# Fitting a nanobody to a P-II nitrogen regulator

How can a binder cover nonpolar side chains when charged ones, which prefer water, lie right beside them? This site on a P-II family nitrogen regulator from Acidobacteriota poses that problem.

Target: MKEIKAIVQPFMVEAILHRLEDLEIPGLTLSEVRGWGRSRAEGARESVQEAGHAFALKTKIEVVVPDAMVEPIVDAISSAARTGRPGDGKIFVSGVERALRIRTGEEDEDGL

Starting nanobody: EVQLVESGGGLVQAGGSLRLSCVASGITIGDGLMAWYRQPPGNERDWVATISGGNTRYADSVKGRFTVSRDNAKNTLYLQMNSLEPEDTATYYCWDLEAEIWGQGTLVTVSS

Computed backbone of the complex, before any changes:
């Protein structure tokens, strides 16, 4: 099992979700986040002022999937989110040692 | 029992073509998500292509050269490989999402 975490531009989220519809993922979560990094001012279409600093508004997408689903999903997100400009975002993939579905007690890939 | 059996591998000169087959038994592949992976000698498995319904996706290294398709009447997944390069040398595996199984693989060797 792997977790895929993508930090992307909010206006790209609809296109990303359309690309993901075909991949039969078990489910994903979205959250609104603020990014402060090297390219934030140059490529950001949306920004928020906090404590005297400009932050780029981003969307975080998180999903846990079987290993064989990782590369198709990474391709779908990256191809949909790419503009070629600074601020397109990043995708991180990390191992998940355990998963548990709270309602049923199903574990690992059965819990997804 | 549920099985996937790959075939069609062999030795081919660079620039040549091969078609791989993956015959499923014990399940009906339908419109479900299936994938091709490859494992070059001494390396990890790399994603090659995914099909789900009528939608296909490809790794950048094979785009325009490889085509994934299926024939539901024959319960078979195909990978058409054109313009083969020595870097395409690998054992090729098919994978099915619903059954969460791999085939045993078929070896493709591309000579220069």
């Amino acid at each position: 099992m792997k977790e895929i975490k993508a930090i992307v531009q909010p206006f790209m989220v609809e296109a990303i979700l359309h690309r993901l519809e075909d991949l039969e993922i078990p489910g994903l979560t979205l959250s609104e986040v603020r990014g402060w990094g090297r390219s934030r001012a140059e490529g950001a279409r949306e920004s928020v002022q906090e404590a005297g600093h400009a932050f780029a508004l981003k969307t975080k997408i998180e999903v846990v999937v079987p290993d064989a689903m990782v590369e198709p999903i990474v391709d779908a997100i990256s191809s949909a989110a790419r503009t070629g400009r600074p601020g397109d975002g990043k995708i991180f993939v990390s191992g998940v040692e355990r998963a548990l579905r709270i309602r049923t007690g199903e574990e690992d890939e059965d819990g997804l | 029992e549920v099985q996937l059996v790959e075939s069609g591998g062999g030795l081919v000169q660079a620039g040549g073509s091969l078609r791989l087959s993956c015959v499923a038994s014990g399940i009906t592949i339908g419109d479900g998500l299936m994938a091709w992976y490859r494992q070059p000698p001494g390396n990890e498995r790399d994603w090659v292509a995914t099909i789900s319904g009528g939608n296909t996706r490809y790794a950048d290294s094979v785009k325009g050269r490889f085509t994934v398709s299926r024939d539901n009447a024959k319960n078979t997944l195909y990978l058409q490989m054109n313009s083969l390069e020595p870097e395409d040398t690998a054992t090729y595996y098919c994978w099915d999402l619903e059954a969460e199984i791999w085939g045993q693989g078929t070896l493709v060797t591309v000579s220069s």

All structures and binding outcomes here are computed, not measured. Numbering is sequential along each chain and follows no antibody scheme. Each variant mutates the baseline, the best binder so far.

## 1. W95V and E100H

In CDR3, W95 rests against target A68 and M69, while E100 sits near the like-charged target E109. The pair is predicted to reduce affinity sharply. No reliable pose emerges, perhaps because valine covers much less surface than tryptophan.

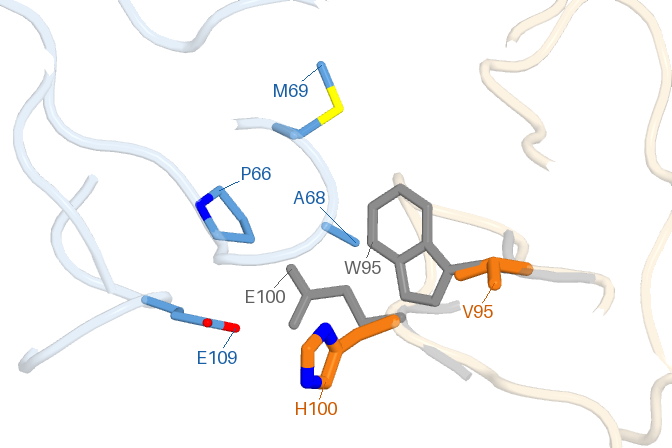
W95V and E100H, overlaid on the earlier pose, with old side chains gray, new ones orange and target P66, A68, M69 and E109 blue. These views use one predicted model apiece and draw its polar contacts as dashes; the discussion ignores those that don't recur across predictions.

## 2. R57H and L97R

R57 in CDR2 contacts target A76 near the positive R19; L97 in CDR3 contacts target E24 and M69. The prediction flags an affinity gain, and both mutations carry forward. H57 hydrogen-bonds to target R19, while R97 bonds to the target's E24 backbone and lies against P66 and M69. Reduced repulsion and new bonds may both contribute.

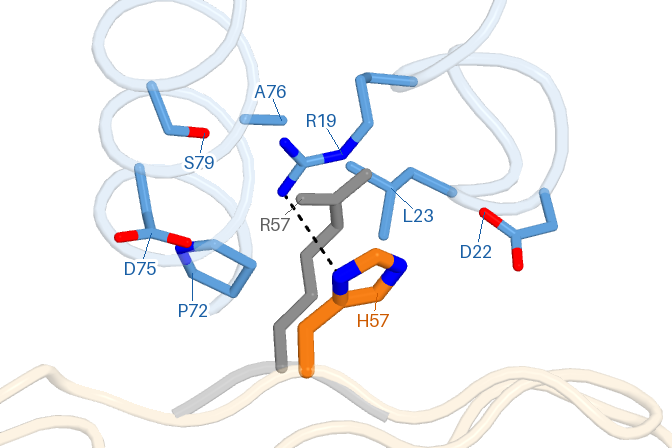
R57H beside target R19, D75 and A76.

## 3. L33F and E100Q

L33 in CDR1 contacts target L23, E24 and M69, its backbone bonding to E24; E100 still faces target E109. Computed affinity turns out higher, making this the baseline. F33 covers target L23 and M69, and neutral Q100 meets E109, plausibly easing repulsion. Binder W95 gains target P66, although H57 loses its bond to target R19.

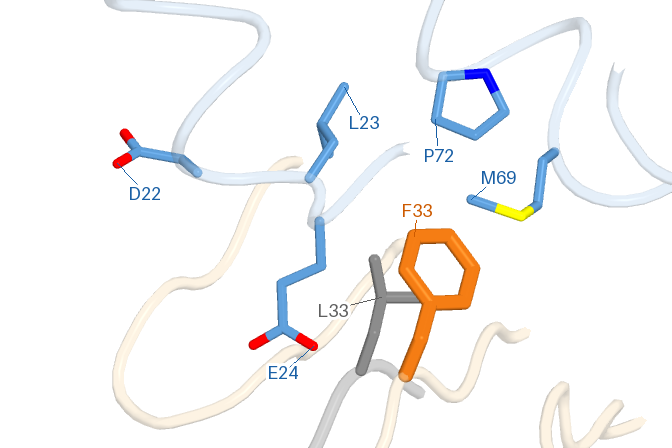
L33F beside target L23, E24 and M69.

## 4. R97H

R97 bonds to the target's E24 backbone and touches M69. Compared with the baseline, histidine is predicted to reduce affinity greatly. The binder finds no dependable pose, suggesting that arginine's reach or charge matters here.

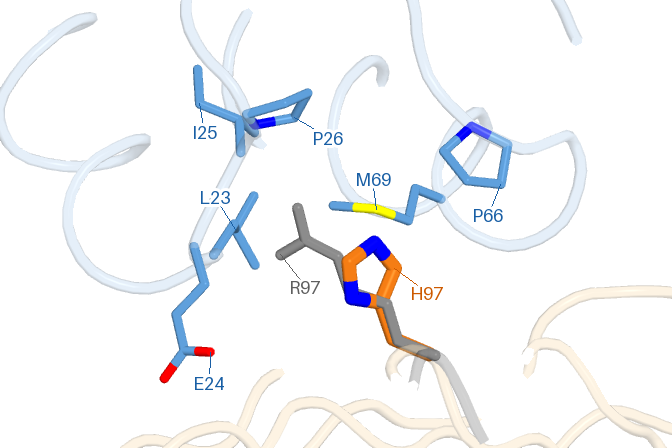
R97H near target E24, P66 and M69.

## 5. F33L and R97N

F33 covers target L23 and M69, and R97 reaches the target's E24 backbone. The pair is flagged for a large predicted loss, with no trustworthy pose. Leucine accompanied R97 in earlier baselines, so suspicion falls on the short asparagine.

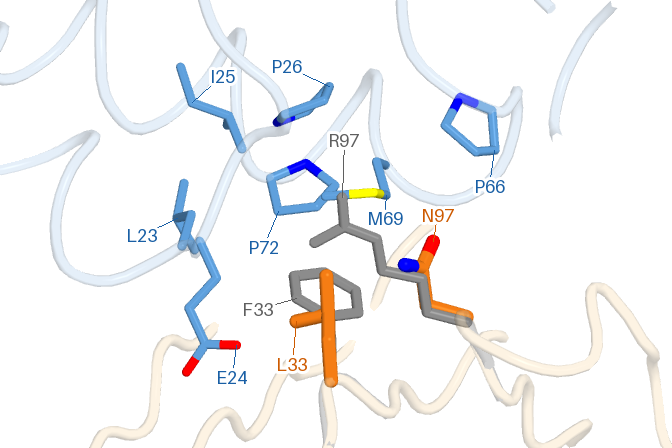
F33L and R97N, overlaid on the earlier pose, near target L23, E24 and M69.

## 6. S52R and G53I

In CDR2, S52 hydrogen-bonds to target E24, which G53 only grazes. Modelled affinity comes out far lower. R52 lies against target L23 and E24, while I53 finds no lasting partner. The loop may accommodate bulk poorly.

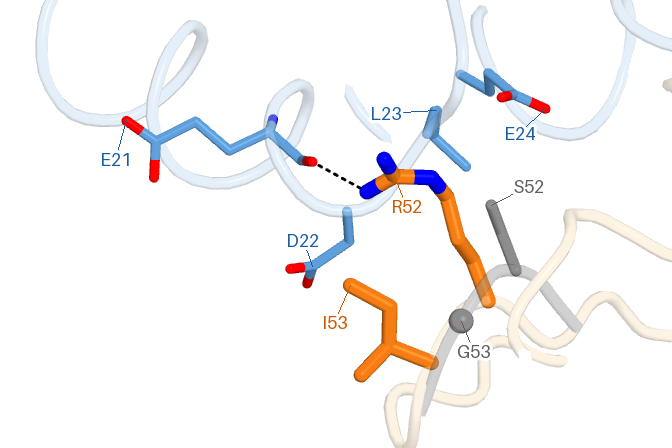
S52R and G53I near target D22, L23 and E24.

## 7. F33E and R97K

F33 and R97 share target M69 and contact L23 and E24, respectively. These mutations are predicted to weaken binding severely, and no pose is reliable. Glutamate probably suits the nonpolar patch badly, and lysine may not reproduce arginine's hydrogen bonding.

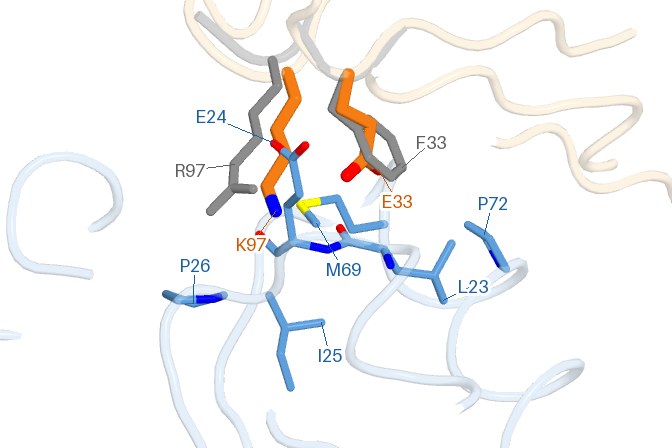
F33E and R97K, overlaid on the earlier pose, near target L23, E24 and M69.

## 8. S52D and Q100D

S52 bonds to target E24, and Q100 touches target E109. The calculation flags a large affinity loss. D52 merely brushes target L23, and D100 sits near target D110. Adding negative charge beside acidic residues likely causes repulsion.

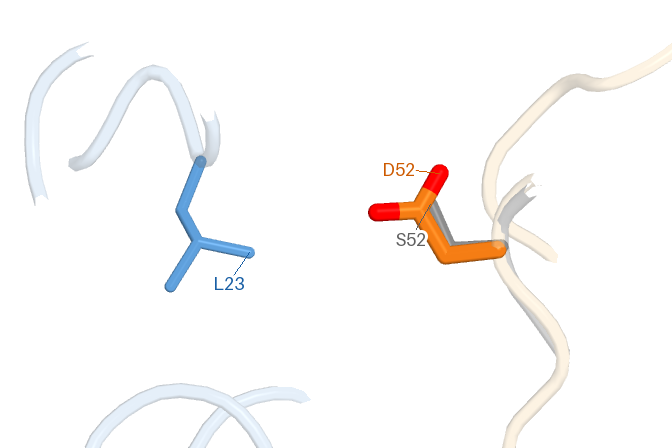
S52D near target L23, with the old binder overlaid on the new pose.

## 9. D31F and T50I

D31 in CDR1 grazes target E24; T50 in CDR2 grazes target L23 and P72. Predicted affinity ends up much lower. I50 meets target P72, but F31 makes no stable contact. Binder W95 and Q100 lose target P66 and E109, respectively, which may outweigh the contacts gained.

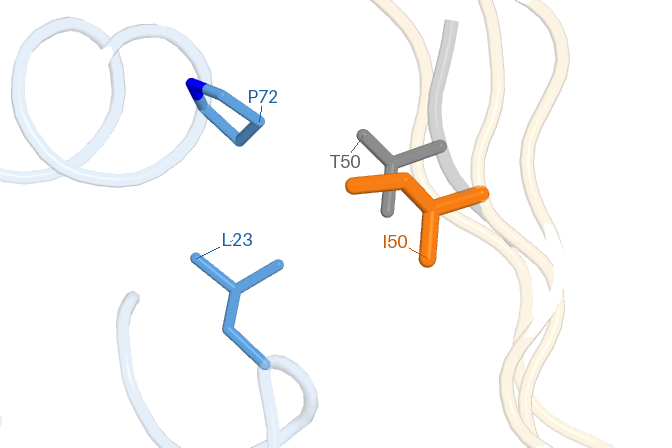
T50I beside target L23 and P72.

## 10. N55L and R97G

N55 in CDR2 touches target D22, while R97 engages target E24 and M69. The variant is expected to bind far more weakly and has no convincing pose. Both replacements lack side-chain hydrogen-bonding groups, a possible cause.

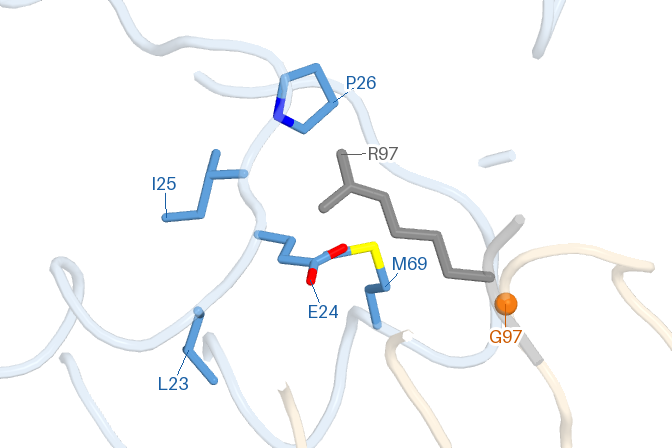
R97G near target E24 and M69.

## 11. Y58F

Y58 in CDR2 only skims target D75. The prediction flags essentially no change in affinity, so the baseline stays. F58 skims the same residue, suggesting that the hydroxyl contributes little.

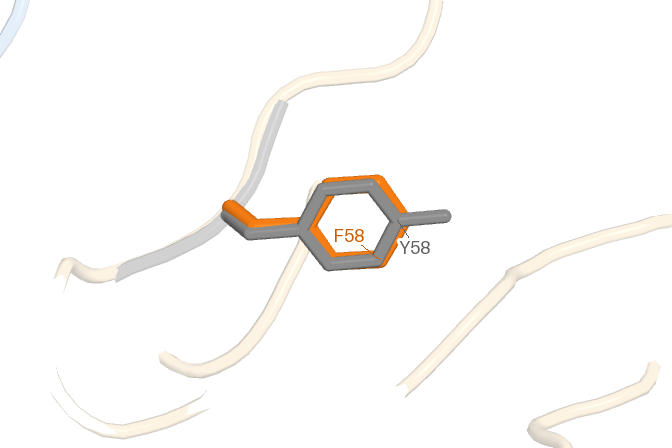
Y58F, with no target residue close enough to draw.

## 12. F33L and R97E

F33 rests on target L23 and M69; R97 bonds to the target's E24 backbone. Computed affinity turns out lower. Both new residues touch target M69, but E97 lies near the like-charged E24, and the binder shifts. Repulsion is plausible, though the contacts do not explain why the loss is milder than in variant 5.

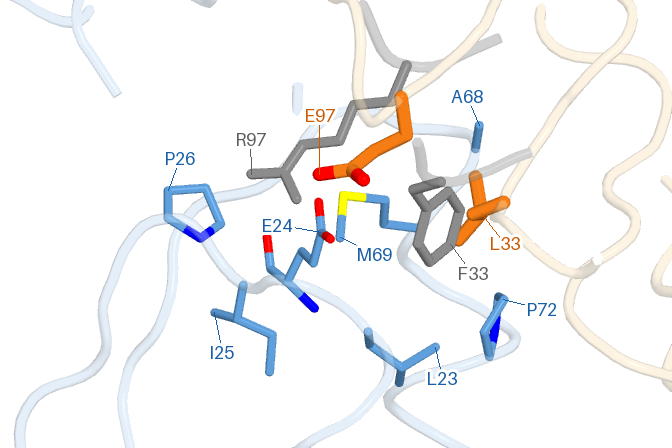
F33L and R97E near target E24, A68 and M69.

## 13. F33V and T50A

F33 covers target L23 and M69, while T50 lightly touches target L23 and P72. Together, the mutations are predicted to reduce affinity greatly. The binder repositions, with V33 against target E24 and M69 and A50 grazing P72. The smaller side chains may underfill the interface.

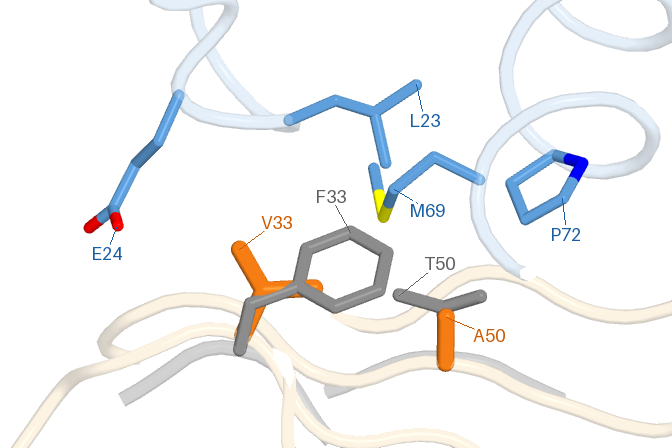
F33V and T50A near target L23, M69 and P72.

## 14. F33M and A35I

F33 lies against target L23 and M69; nearby A35 has no lasting contact. The pair is flagged for a predicted gain and joins the baseline. M33 contacts target L23, E24 and M69 and bonds through its backbone to E24, while I35 reaches M69. Flexible methionine and larger isoleucine may fill the patch better together.

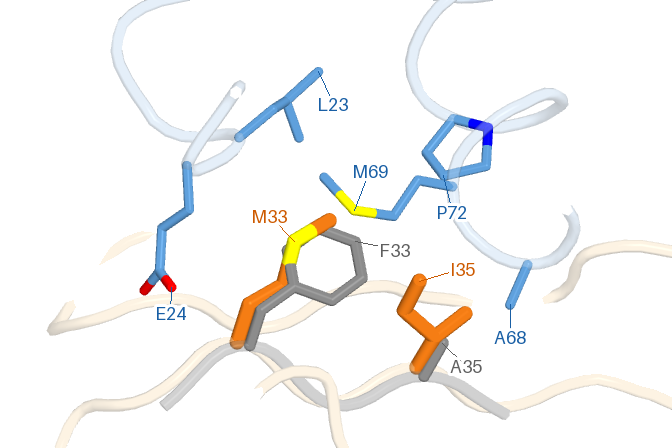
F33M and A35I beside target L23, E24 and M69.

## 15. N55L and W95F

N55 now hydrogen-bonds to target D22, and W95 spans target P66, A68 and M69. Modelled affinity proves far lower, without a reliable pose. Losing either the polar bond or the broad ring could be responsible.

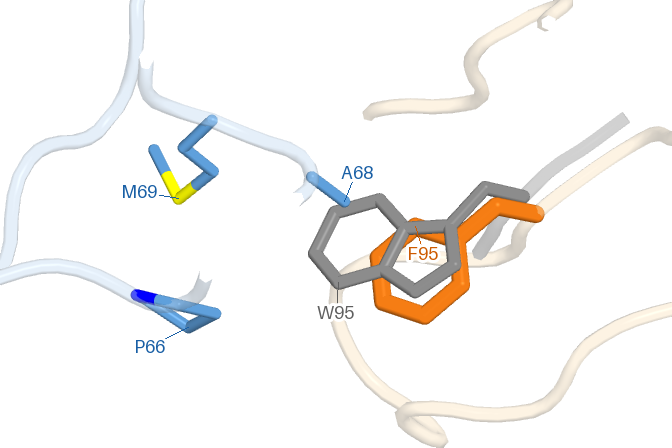
W95F near target P66, A68 and M69.

## 16. E98K

E98 in CDR3 makes no persistent target contact. Lysine is predicted to enhance affinity and is carried forward. K98 also lacks a steady partner, but R97 and Q100 gain bonds to the backbones of target L112 and E109, respectively. Binder S52 trades target E24 for D22. The charge reversal may suit the acidic surroundings or settle the loop.

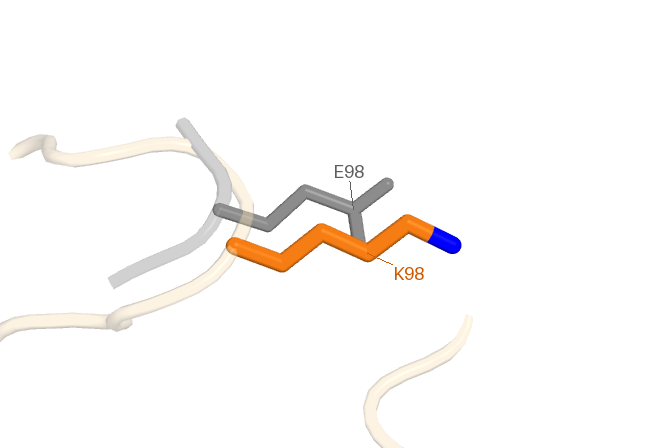
E98K, with no target residue near enough to show.

## 17. S52L and R97K

S52 bonds to the target backbone at D22, and R97 does so at E24 and L112. The calculation flags an affinity loss. L52 contacts target D22, L23 and E24, and K97 forms a salt bridge with E24. These apparently cannot replace the lost hydrogen bonds, including those from binder M33 and Q100.

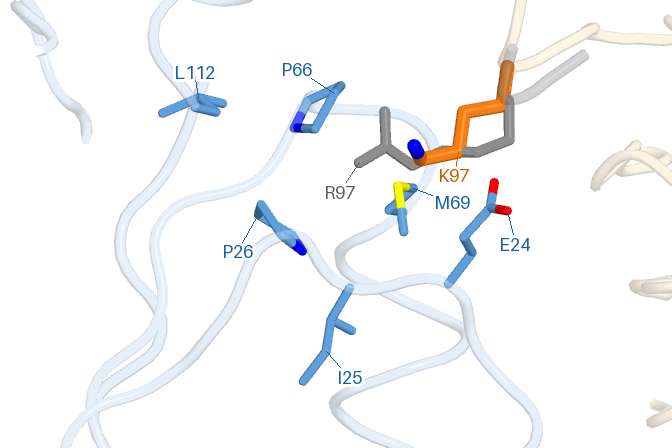
R97K near target E24, M69 and L112.

## 18. M33L and R97N

M33 contacts target L23, E24 and M69; R97 links the target's E24 and L112 backbones. Predicted affinity comes out much lower. L33 touches target L23 and P72, and N97 bonds to the L23 backbone. Both positions, along with W95, lose target M69, which probably contributes.

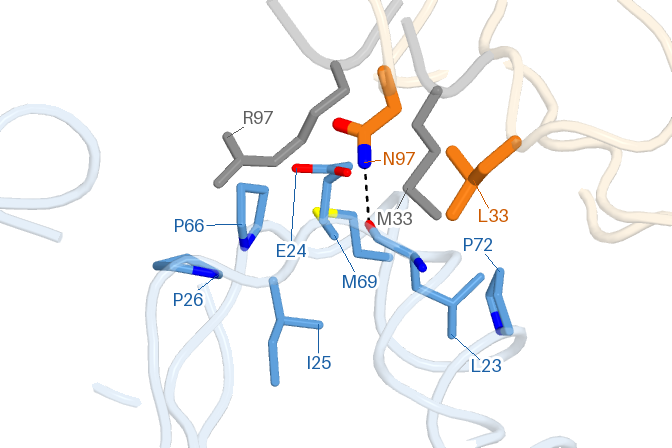
M33L and R97N near target L23, E24, M69 and P72.

## 19. T50V and S52L

T50 brushes target L23 and P72, while S52 bonds to the target's D22 backbone. The pair is predicted to reduce affinity steeply. V50 meets target P72, and L52 meets L23 and E24. Binder R97 gains a salt bridge, but M33, R97 and Q100 lose hydrogen bonds, suggesting that the CDR2 changes disturb the wider fit.

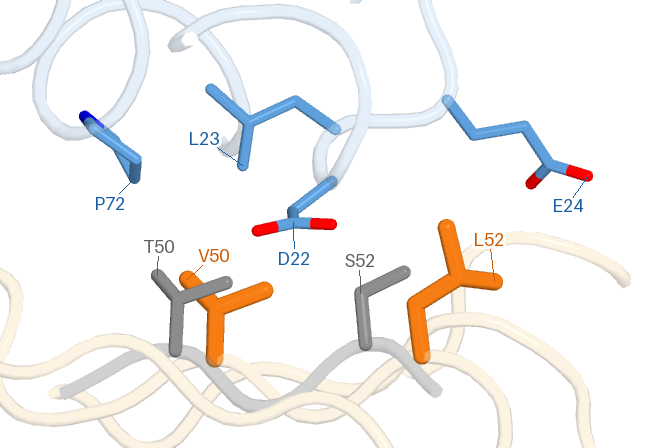
T50V and S52L near target D22, L23, E24 and P72.

## The resulting design

The best design is variant 16, carrying L33M, A35I, R57H, L97R, E98K and E100Q. It is predicted to bind far better than the start, with a confidently modelled interface.

Final nanobody: EVQLVESGGGLVQAGGSLRLSCVASGITIGDGMMIWYRQPPGNERDWVATISGGNTHYADSVKGRFTVSRDNAKNTLYLQMNSLEPEDTATYYCWDRKAQIWGQGTLVTVSS

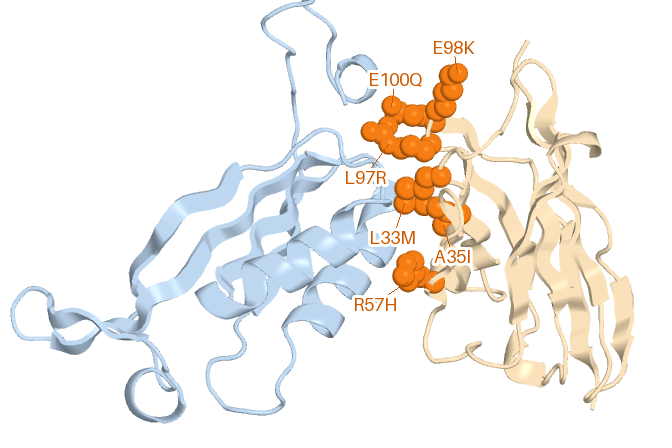
The final complex, with the target pale blue, the binder pale orange and its mutated side chains as orange spheres.

## What this target wants

The predictions favor nonpolar cover for the target's L23, P66, A68, M69 and P72, supplied by binder M33, I35 and W95 and the framework aromatics Y37, W47 and W102. Around that patch they favor hydrogen bonding: a long arginine at binder position 97 to reach the target backbone, a small serine at 52, and polar N55, H57 and Q100. Lysine is preferred over glutamate at 98, even without direct contact.

They disfavor variants that add acidic side chains, shrink W95, enlarge S52 or replace R97. Most mutations come in pairs, so the evidence for individual preferences is clearest at positions 97 and 98.